Mutations in a minibinder designed against YtxJ

The target was the bacillithiol system redox-active protein YtxJ from Saprospirales.

Target sequence: MNWNNIQTRKQIEDAVNASYQKYQIIFKHSTTCPVSSMAKMRLESKWDLNHVDAHFLDLLSYRSISNYIAESLEVHHESPQLLLLKNGDVIYDSSHLDISVDEIKESINYSEQA

Starting binder sequence: SRAFREYRRKLRAALMSREEYAKAALKEFFEFVRINGMSEEKARRQLKQFLKELEAHLRRTWQ

In silico complex, binder last:
Amino acid sequence: MNWNNIQTRKQIEDAVNASYQKYQIIFKHSTTCPVSSMAKMRLESKWDLNHVDAHFLDLLSYRSISNYIAESLEVHHESPQLLLLKNGDVIYDSSHLDISVDEIKESINYSEQA
Amino acid sequence: SRAFREYRRKLRAALMSREEYAKAALKEFFEFVRINGMSEEKARRQLKQFLKELEAHLRRTWQ
């Protein structure tokens, strides 16, 4: 699994734009939190979504970017949190135990049947 | 349809009771401890932090 490490606001804007061509996820992670580390391990161990770009945000280092995400994409912040982007919008978000590859797959399948 | 995203999150929480969620979370935590080969001392420290996070999550989700 290849993470694109987010360190700038522009990378969020680029991911939003790329979501018009290809599904994007943003995974918000706190390295000192076991719940967050468990979610990351769960994603990495079962990842088979080669048609999805994955972006990683370190919440301890980049709180201002996390605030930008919540404001610009109009989602309530949670930690850990996974956001699924399509056509410039967050079409699915999950947190804590809900973060899984299976949840992402179900959300994509639902989006494509609409 | 950003309100729809919030509705779906609440619906997922309604499909699982507070107790079922807590049990599943604890089961996963101890599997995480096992897979990572944590010492007993580290596992106890991480469990304390995990329980704080779990309790906060339960309070936000099952008000």
């Amino acid at each position: 699994m290849n993470w694109n490490n987010i360190q700038t606001r522009k990378q969020i804007e680029d991911a939003v734009n790329a979501s018009y061509q290809k599904y994007q996820i943003i995974f918000k992670h706190s390295t000192t939190c076991p719940v967050s580390s468990m979610a990351k391990m769960r994603l990495e161990s079962k990842w088979d979504l080669n048609h999805v770009d994955a972006h990683f945000l370190d919440l301890l280092s980049y709180r201002s970017i996390s605030n930008y995400i919540a404001e610009s994409l109009e989602v309530h912040h949670e930690s850990p949190q996974l956001l699924l982007l399509k056509n410039g919008d967050v079409i699915y978000d999950s947190s804590h135990l809900d973060i899984s590859v299976d949840e992402i797959k179900e959300s994509i399948n639902y989006s494509e049947q609409a | 349809s950003r309100a729809f995203r919030e509705y779906r999150r609440k619906l997922r929480a309604a499909l699982m009771s507070r107790e079922e969620y807590a049990k599943a979370a604890l089961k996963e935590f101890f599997e995480f401890v096992r897979i990572n080969g944590m010492s007993e001392e580290k596992a106890r420290r991480q469990l304390k932090q995990f329980l704080k996070e779990l309790e906060a999550h339960l309070r936000r989700t099952w008000q």

All structures and binding outcomes described here were computed, and none was measured.

Design 1. The starting binder, serving as the first template, received R5K in helix 1, where Arg5 only grazed target Val75, Tyr92 and Asp93. The prediction was that R5K probably left the binder holding the target more tightly. Lys5 packed against target Tyr92 and formed a salt bridge with Asp93, while binder Leu54 gained contact with target Leu97. Since the charge was conserved, lysine's smaller tip may simply have fitted better. This design became the template.

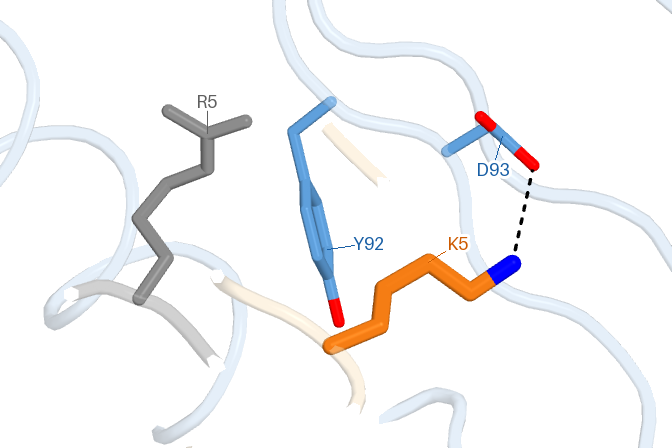
R5K beside target Tyr92 and Asp93, with the old side chain in gray (overlaid on the new pose), the new one in orange and target residues in blue. The close-ups each come from a single predicted structure, whose polar contacts are dashed; the description keeps to bonds found in a majority of the models.

Design 2. R8F/E28D altered two charged binder residues. Arg8 in helix 1 formed salt bridges with target Glu103 and Glu106, and Glu28 in helix 2 lay against target Met38 and paired with Arg42. The predicted binding outcome, relative to the template, was a large loss. The binder could not be placed reliably. Phenylalanine cannot form salt bridges, and aspartate may have been too short to reach target Arg42, so either mutation could have been responsible.

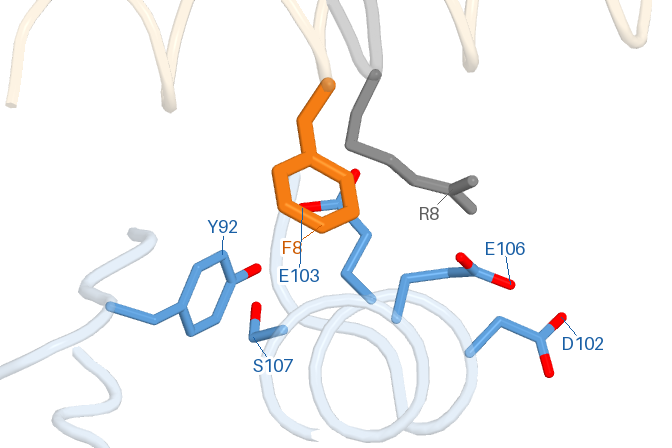
R8F with target Tyr92, Glu103 and Glu106.

Design 3. R8A/L54K replaced binder Arg8, the partner of target Glu103 and Glu106, and binder Leu54, which rested on target Leu97 from helix 3. In this variant, modelled recognition of the target was far poorer than in the template. No dependable complex emerged. Removing the salt bridges and placing a charge against a leucine were both plausible causes.

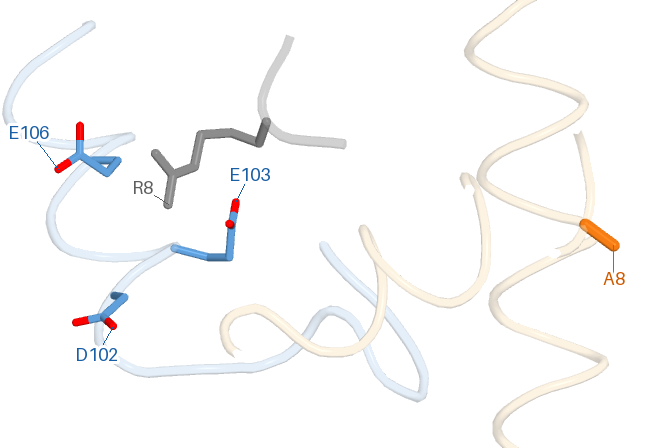
R8A overlaid on the template pose, near target Asp102, Glu103 and Glu106.

Design 4. Q46H/E53A changed binder helix 3, where Gln46 touched target Pro34 and Glu53 touched target Val35. Once these mutations were made, the binder was expected to grip the target about as tightly as the template did. His46 kept the proline contact, whereas Ala53 only brushed target Val35 and Leu97. Both mutations appeared tolerable in this background, although opposing effects could have cancelled. The template was kept.

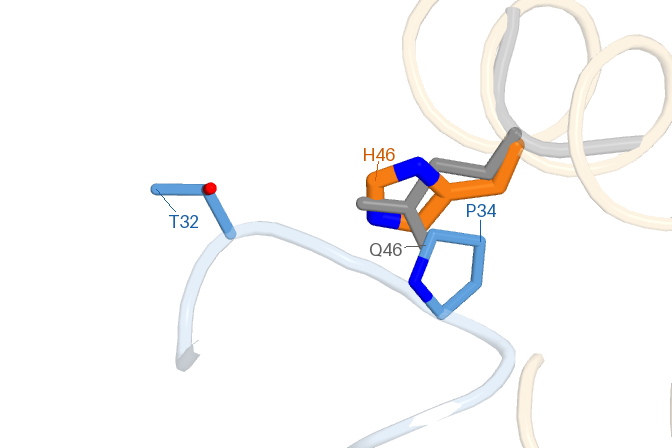
Q46H beside target Thr32 and Pro34.

Design 5. E28A/F50M replaced two binder residues that met target Met38: Phe50 in helix 3, and Glu28, which also paired with target Arg42. With these mutations applied, contact with the target was predicted to weaken sharply. The bound arrangement became uncertain. Loss of the charge pair was a likely contributor, but the effect of the flexible methionine could not be separated from it.

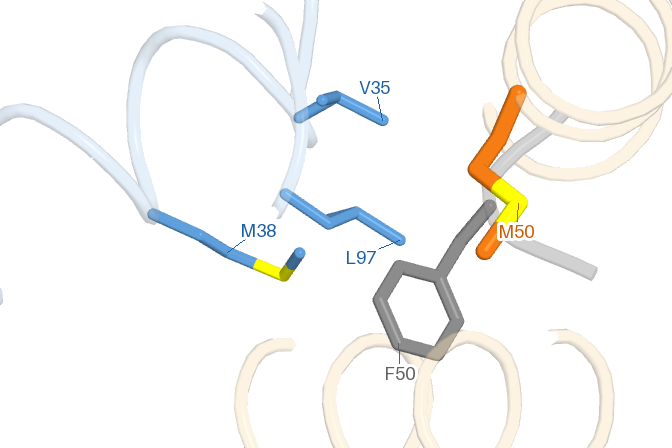
F50M among target Val35, Met38 and Leu97.

Design 6. A25I/F50V enlarged binder Ala25 in helix 2, which scarcely reached target Met38, and shortened binder Phe50, which packed against that methionine. According to the model, the pair probably left the binder attached more tightly than the template. Ile25 reached target Leu97, Val50 met target Pro34 and Met38, and binder Glu53 gained a hydrogen bond to target His96. Redistributing nonpolar bulk between the helices may have improved the fit to this hydrophobic surface, though neither mutation was tested alone. Both were carried forward in the new template.

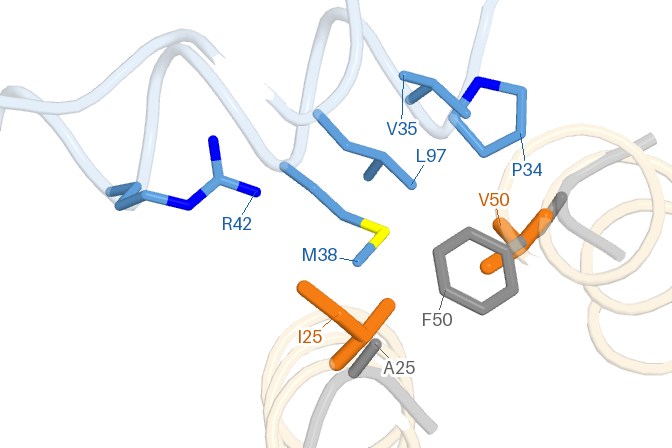
A25I/F50V with target Pro34, Met38 and Leu97.

Design 7. E28I put a branched hydrocarbon in place of binder Glu28, which contacted target Met38 and formed the salt bridge to Arg42. Compared with the template, the computed binding outcome was a heavy loss. Ile28 still touched both target residues but offered no opposing charge. Binder Lys5 also lost its packing against target Tyr92, and binder Arg8 its salt bridge to target Glu106. This single mutation suggested that packing could not substitute for the carboxylate.

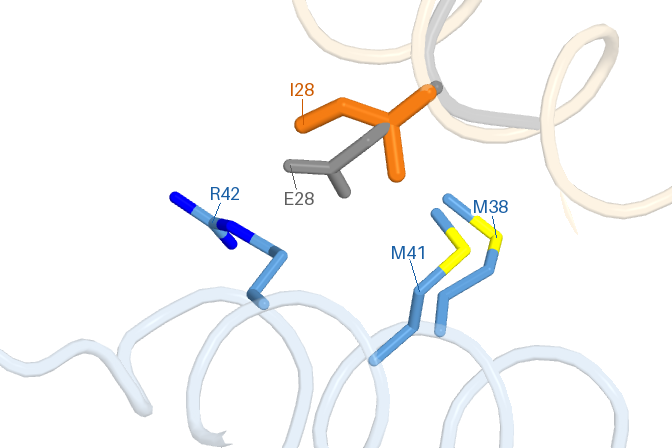
E28I beside target Met38, Met41 and Arg42.

Design 8. F4H/R12M changed binder helix 1. Phe4 lay against target Tyr92, Glu106, Ser107 and Tyr110, while Arg12 formed salt bridges with target Asp98 and Glu103. Predicted recognition of the target by this variant was much poorer than by the template. No trustworthy placement was found. Histidine is smaller and more polar than phenylalanine, and methionine is uncharged, so packing, charge pairing or both may have suffered.

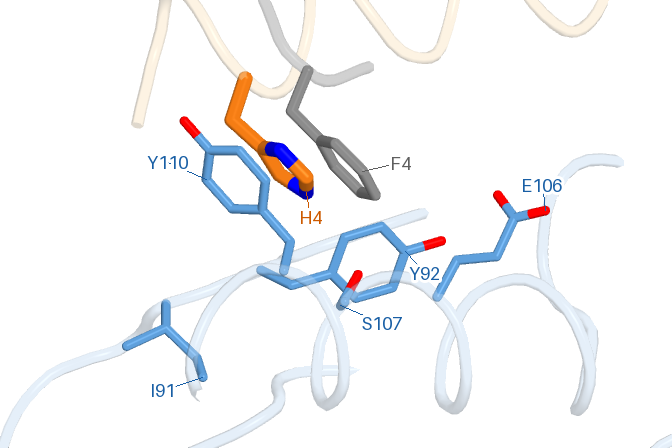
F4H among target Tyr92, Glu106, Ser107 and Tyr110.

Design 9. E53A truncated binder Glu53, which now both touched target Val35 and hydrogen-bonded to His96. Once it was made, the modelled binder gripped the target far more loosely than the template did. Ala53 made only marginal contact with target Val35 and Leu97. Losing the hydrogen bond, which the template for design 4 had lacked, might explain why the mutation was costly in this particular background, although design 4 also carried Q46H.

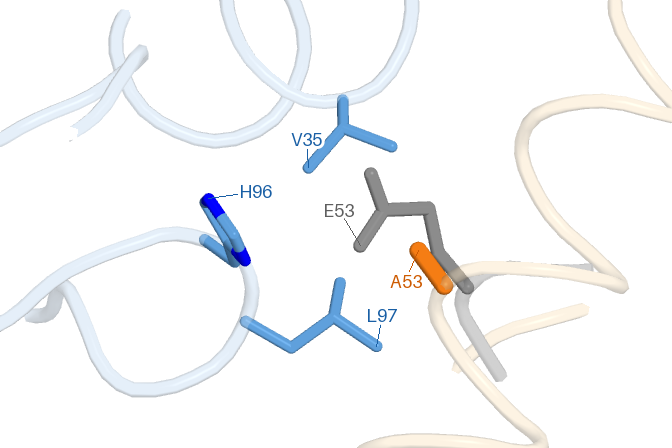
E53A near target Val35, His96 and Leu97.

Design 10. E53A/H57A again removed the glutamate that contacted target Val35 and His96, along with binder His57, which lay on target Leu97 one turn farther along helix 3. When both were applied, contact with the target was expected to strengthen over that of the template. Ala53 now packed against target Val35 and Leu97, while Ala57 hardly touched that leucine. Two salt bridges were lost, from binder Arg8 to target Glu106 and from binder Arg12 to target Glu103. Comparison with design 9 showed that H57A helped when Ala53 was present. Removing the ring perhaps let helix 3 settle closer, making the hydrogen bond dispensable. This design became the template.

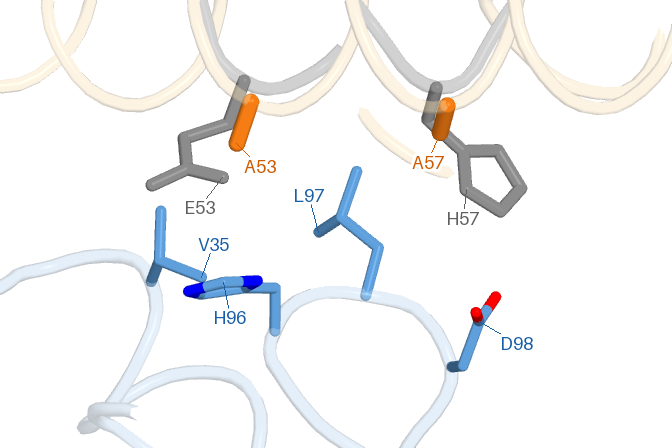
E53A/H57A with target Val35, His96, Leu97 and Asp98.

Design 11. R8W/F32T replaced binder Arg8, still paired with target Glu103 and touching Glu106, and binder Phe32 in helix 2, which covered target Pro34, Ser37, Met38 and Met41. The calculation indicated that these mutations probably left the binder far less tightly bound than the template. Its position on the target was unresolved. Threonine was presumably too small to cover the patch, and tryptophan lacked the charge, but their effects were not distinguished.

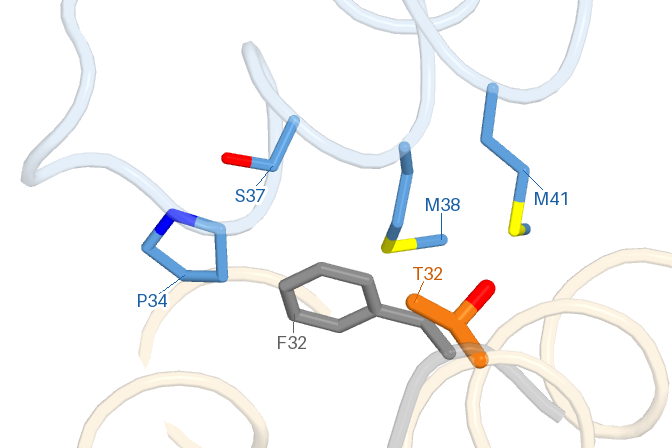
F32T overlaid on the template pose, with target Pro34, Ser37, Met38 and Met41.

Design 12. Y21L/E28A altered binder helix 2, where Tyr21 skimmed target Leu97 and Glu28 engaged target Met38, Met41 and Arg42. Against the template, the predicted outcome for binding was a large loss. No reliable interface was obtained. The result agreed with a need for the salt bridge to target Arg42, without excluding a cost from Y21L.

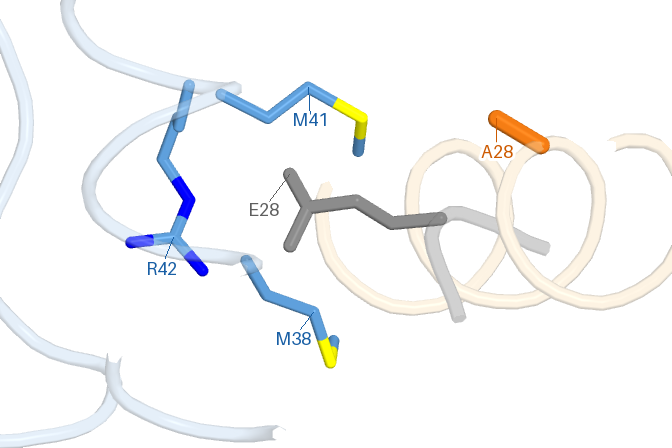
E28A overlaid on the template pose, beside target Met38, Met41 and Arg42.

Design 13. F29N/L54A replaced binder Phe29 in helix 2 and Leu54 in helix 3, which rested on target Met38 and Leu97, respectively. In this variant, computed recognition fell far below that of the template. The model gave no convincing bound structure. One polar and one shortened side chain probably left too little hydrophobic surface facing the target, though either might have dominated.

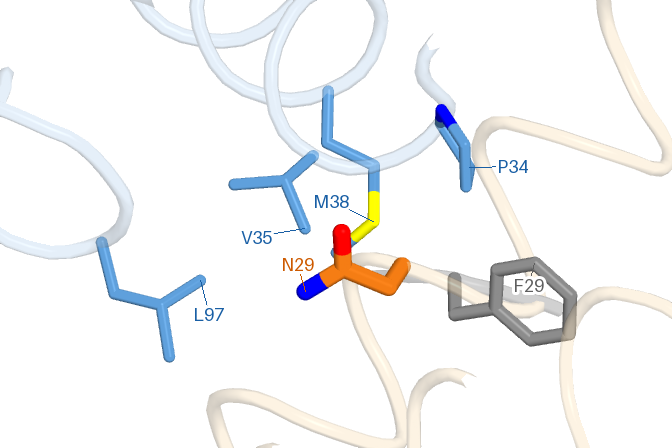
F29N overlaid on the template pose, near target Pro34, Val35, Met38 and Leu97.

Design 14. I25Q/F29V changed adjacent turns of binder helix 2, where Ile25 met target Leu97 and Phe29 met target Met38. With both made, the binder was predicted to hold the target much more loosely than the template did. New contacts could not be assigned with confidence. Glutamine's amide may have been ill suited to the leucine, or valine too short to replace the aromatic ring.

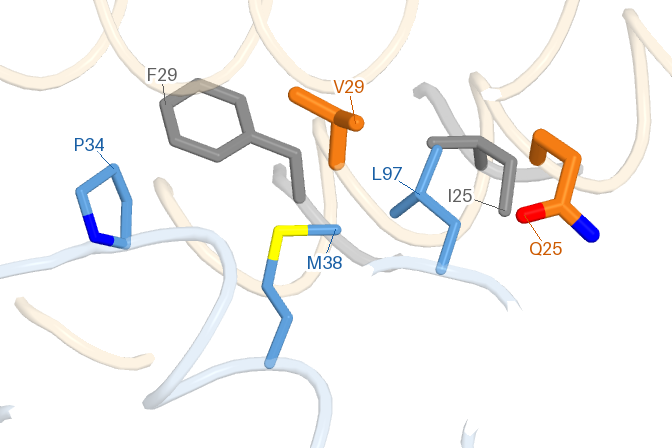
I25Q/F29V overlaid on the template pose, with target Pro34, Met38 and Leu97.

Design 15. F4A/Q46I removed the binder's Phe4 ring from among target Tyr92, Glu106, Ser107 and Tyr110, and replaced binder Gln46 beside target Pro34. When the pair was applied, modelled contact with the target weakened greatly. The binding geometry was left in doubt. Loss of the ring's broad packing seemed the likelier cause, although Q46I was never examined alone.

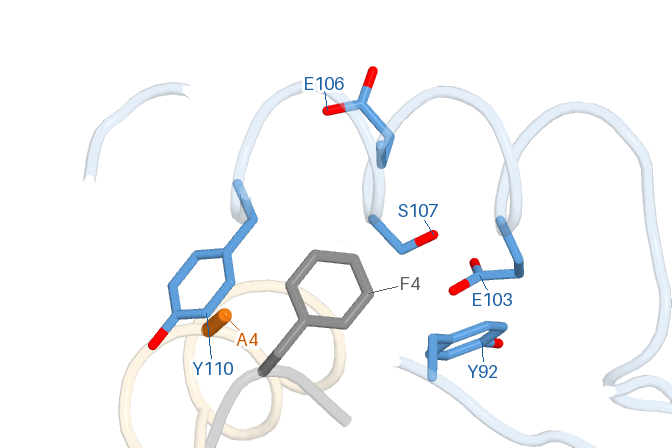
F4A overlaid on the template pose, among target Tyr92, Glu106, Ser107 and Tyr110.

Design 16. S1L enlarged the binder's N-terminal loop residue, which lightly touched target Ile91 and Tyr92. By prediction, it probably left the binder associating far less tightly than the template. Leu1 packed against target Tyr92, and the contacts did not explain the loss.

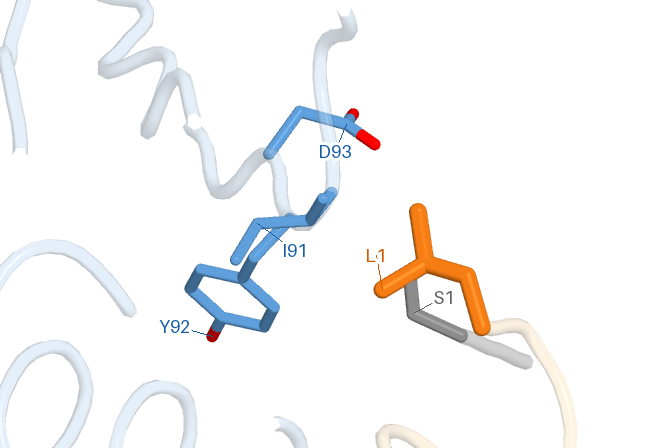
S1L beside target Ile91, Tyr92 and Asp93.

Design 17. F4K introduced a charge where binder Phe4 sat against target Tyr92, Glu106, Ser107 and Tyr110. With the template as reference, the computed binding outcome was a severe loss. Lys4 found no consistent partner, and binder Arg8 lost its contacts with target Glu103 and Glu106, including the salt bridge. The phenyl ring therefore appeared to anchor this part of helix 1.

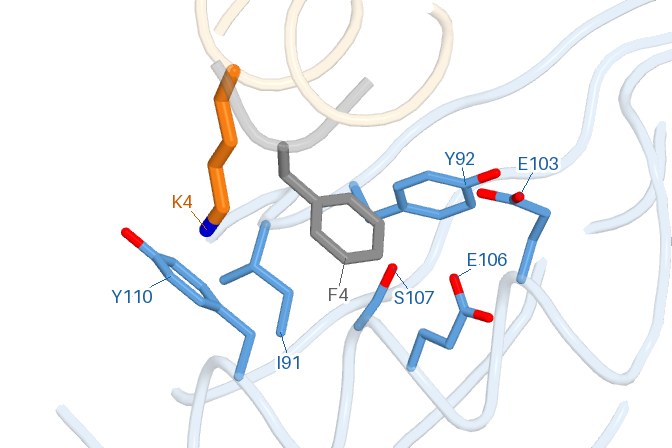
F4K with target Tyr92, Glu103, Glu106 and Tyr110.

Design 18. F32Y added a hydroxyl to binder Phe32, which spanned target Pro34, Ser37, Met38 and Met41. In this variant, predicted recognition was about equal to that of the template. Tyr32 touched the same residues, suggesting that the ring supplied the packing and the hydroxyl added little. The mutation was not adopted.

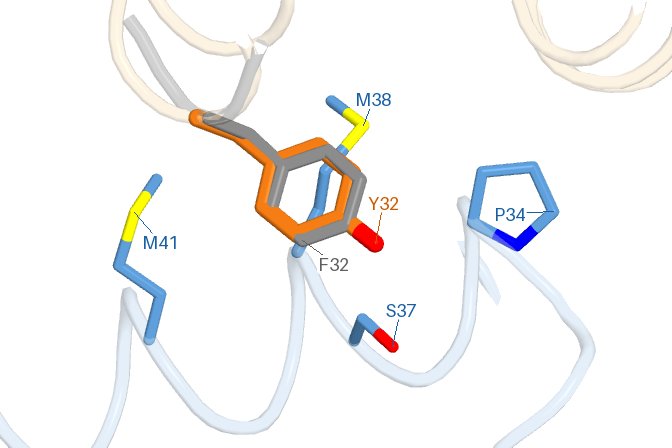
F32Y against target Pro34, Ser37, Met38 and Met41.

The best overall was design 10, which carried R5K/A25I/F50V/E53A/H57A. It was predicted to bind far better than the starting binder, with a confidently modelled interface.

Final binder sequence: SRAFKEYRRKLRAALMSREEYAKAILKEFFEFVRINGMSEEKARRQLKQVLKALEAALRRTWQ

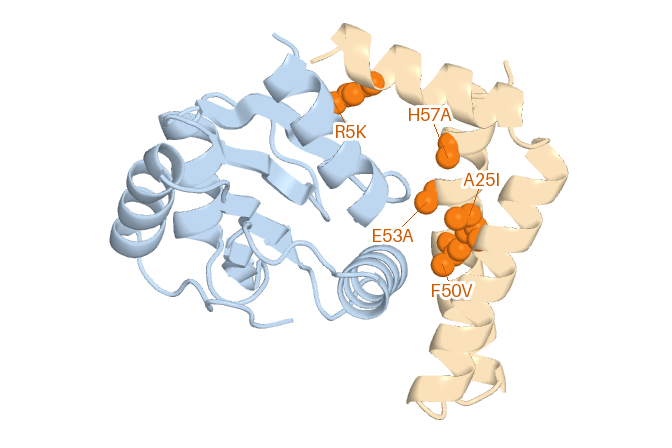
The final complex, with the target in pale blue, the binder in pale orange and side chains that differ from the start as orange spheres.

The predictions favored nonpolar coverage of target Pro34, Val35, Met38, Met41 and Leu97 by binder helices 2 and 3. On the binder, this meant aliphatic Ile25, Val50 and Leu54, aromatic Phe29, and phenylalanine or tyrosine at position 32, with Gln46 and Gln49 also lying against the target's proline. Alanine at binder position 53 was favored when position 57 was also alanine. Binder Glu28 complemented this surface by pairing with target Arg42.

In binder helix 1, the predictions favored Phe4 against target Tyr92 and Tyr110, followed by basic Lys5, Arg8 and Arg12 facing target Asp93, Glu103 and Asp98, respectively. Single mutations argued against lysine at binder position 4, a hydrocarbon in place of Glu28, leucine at position 1, and truncating a hydrogen-bonded Glu53 while His57 remained. Paired mutations argued, less directly, against removing the binder's charges at positions 8 and 12, or making its residues at 25, 29, 32 and 54 smaller or strongly polar.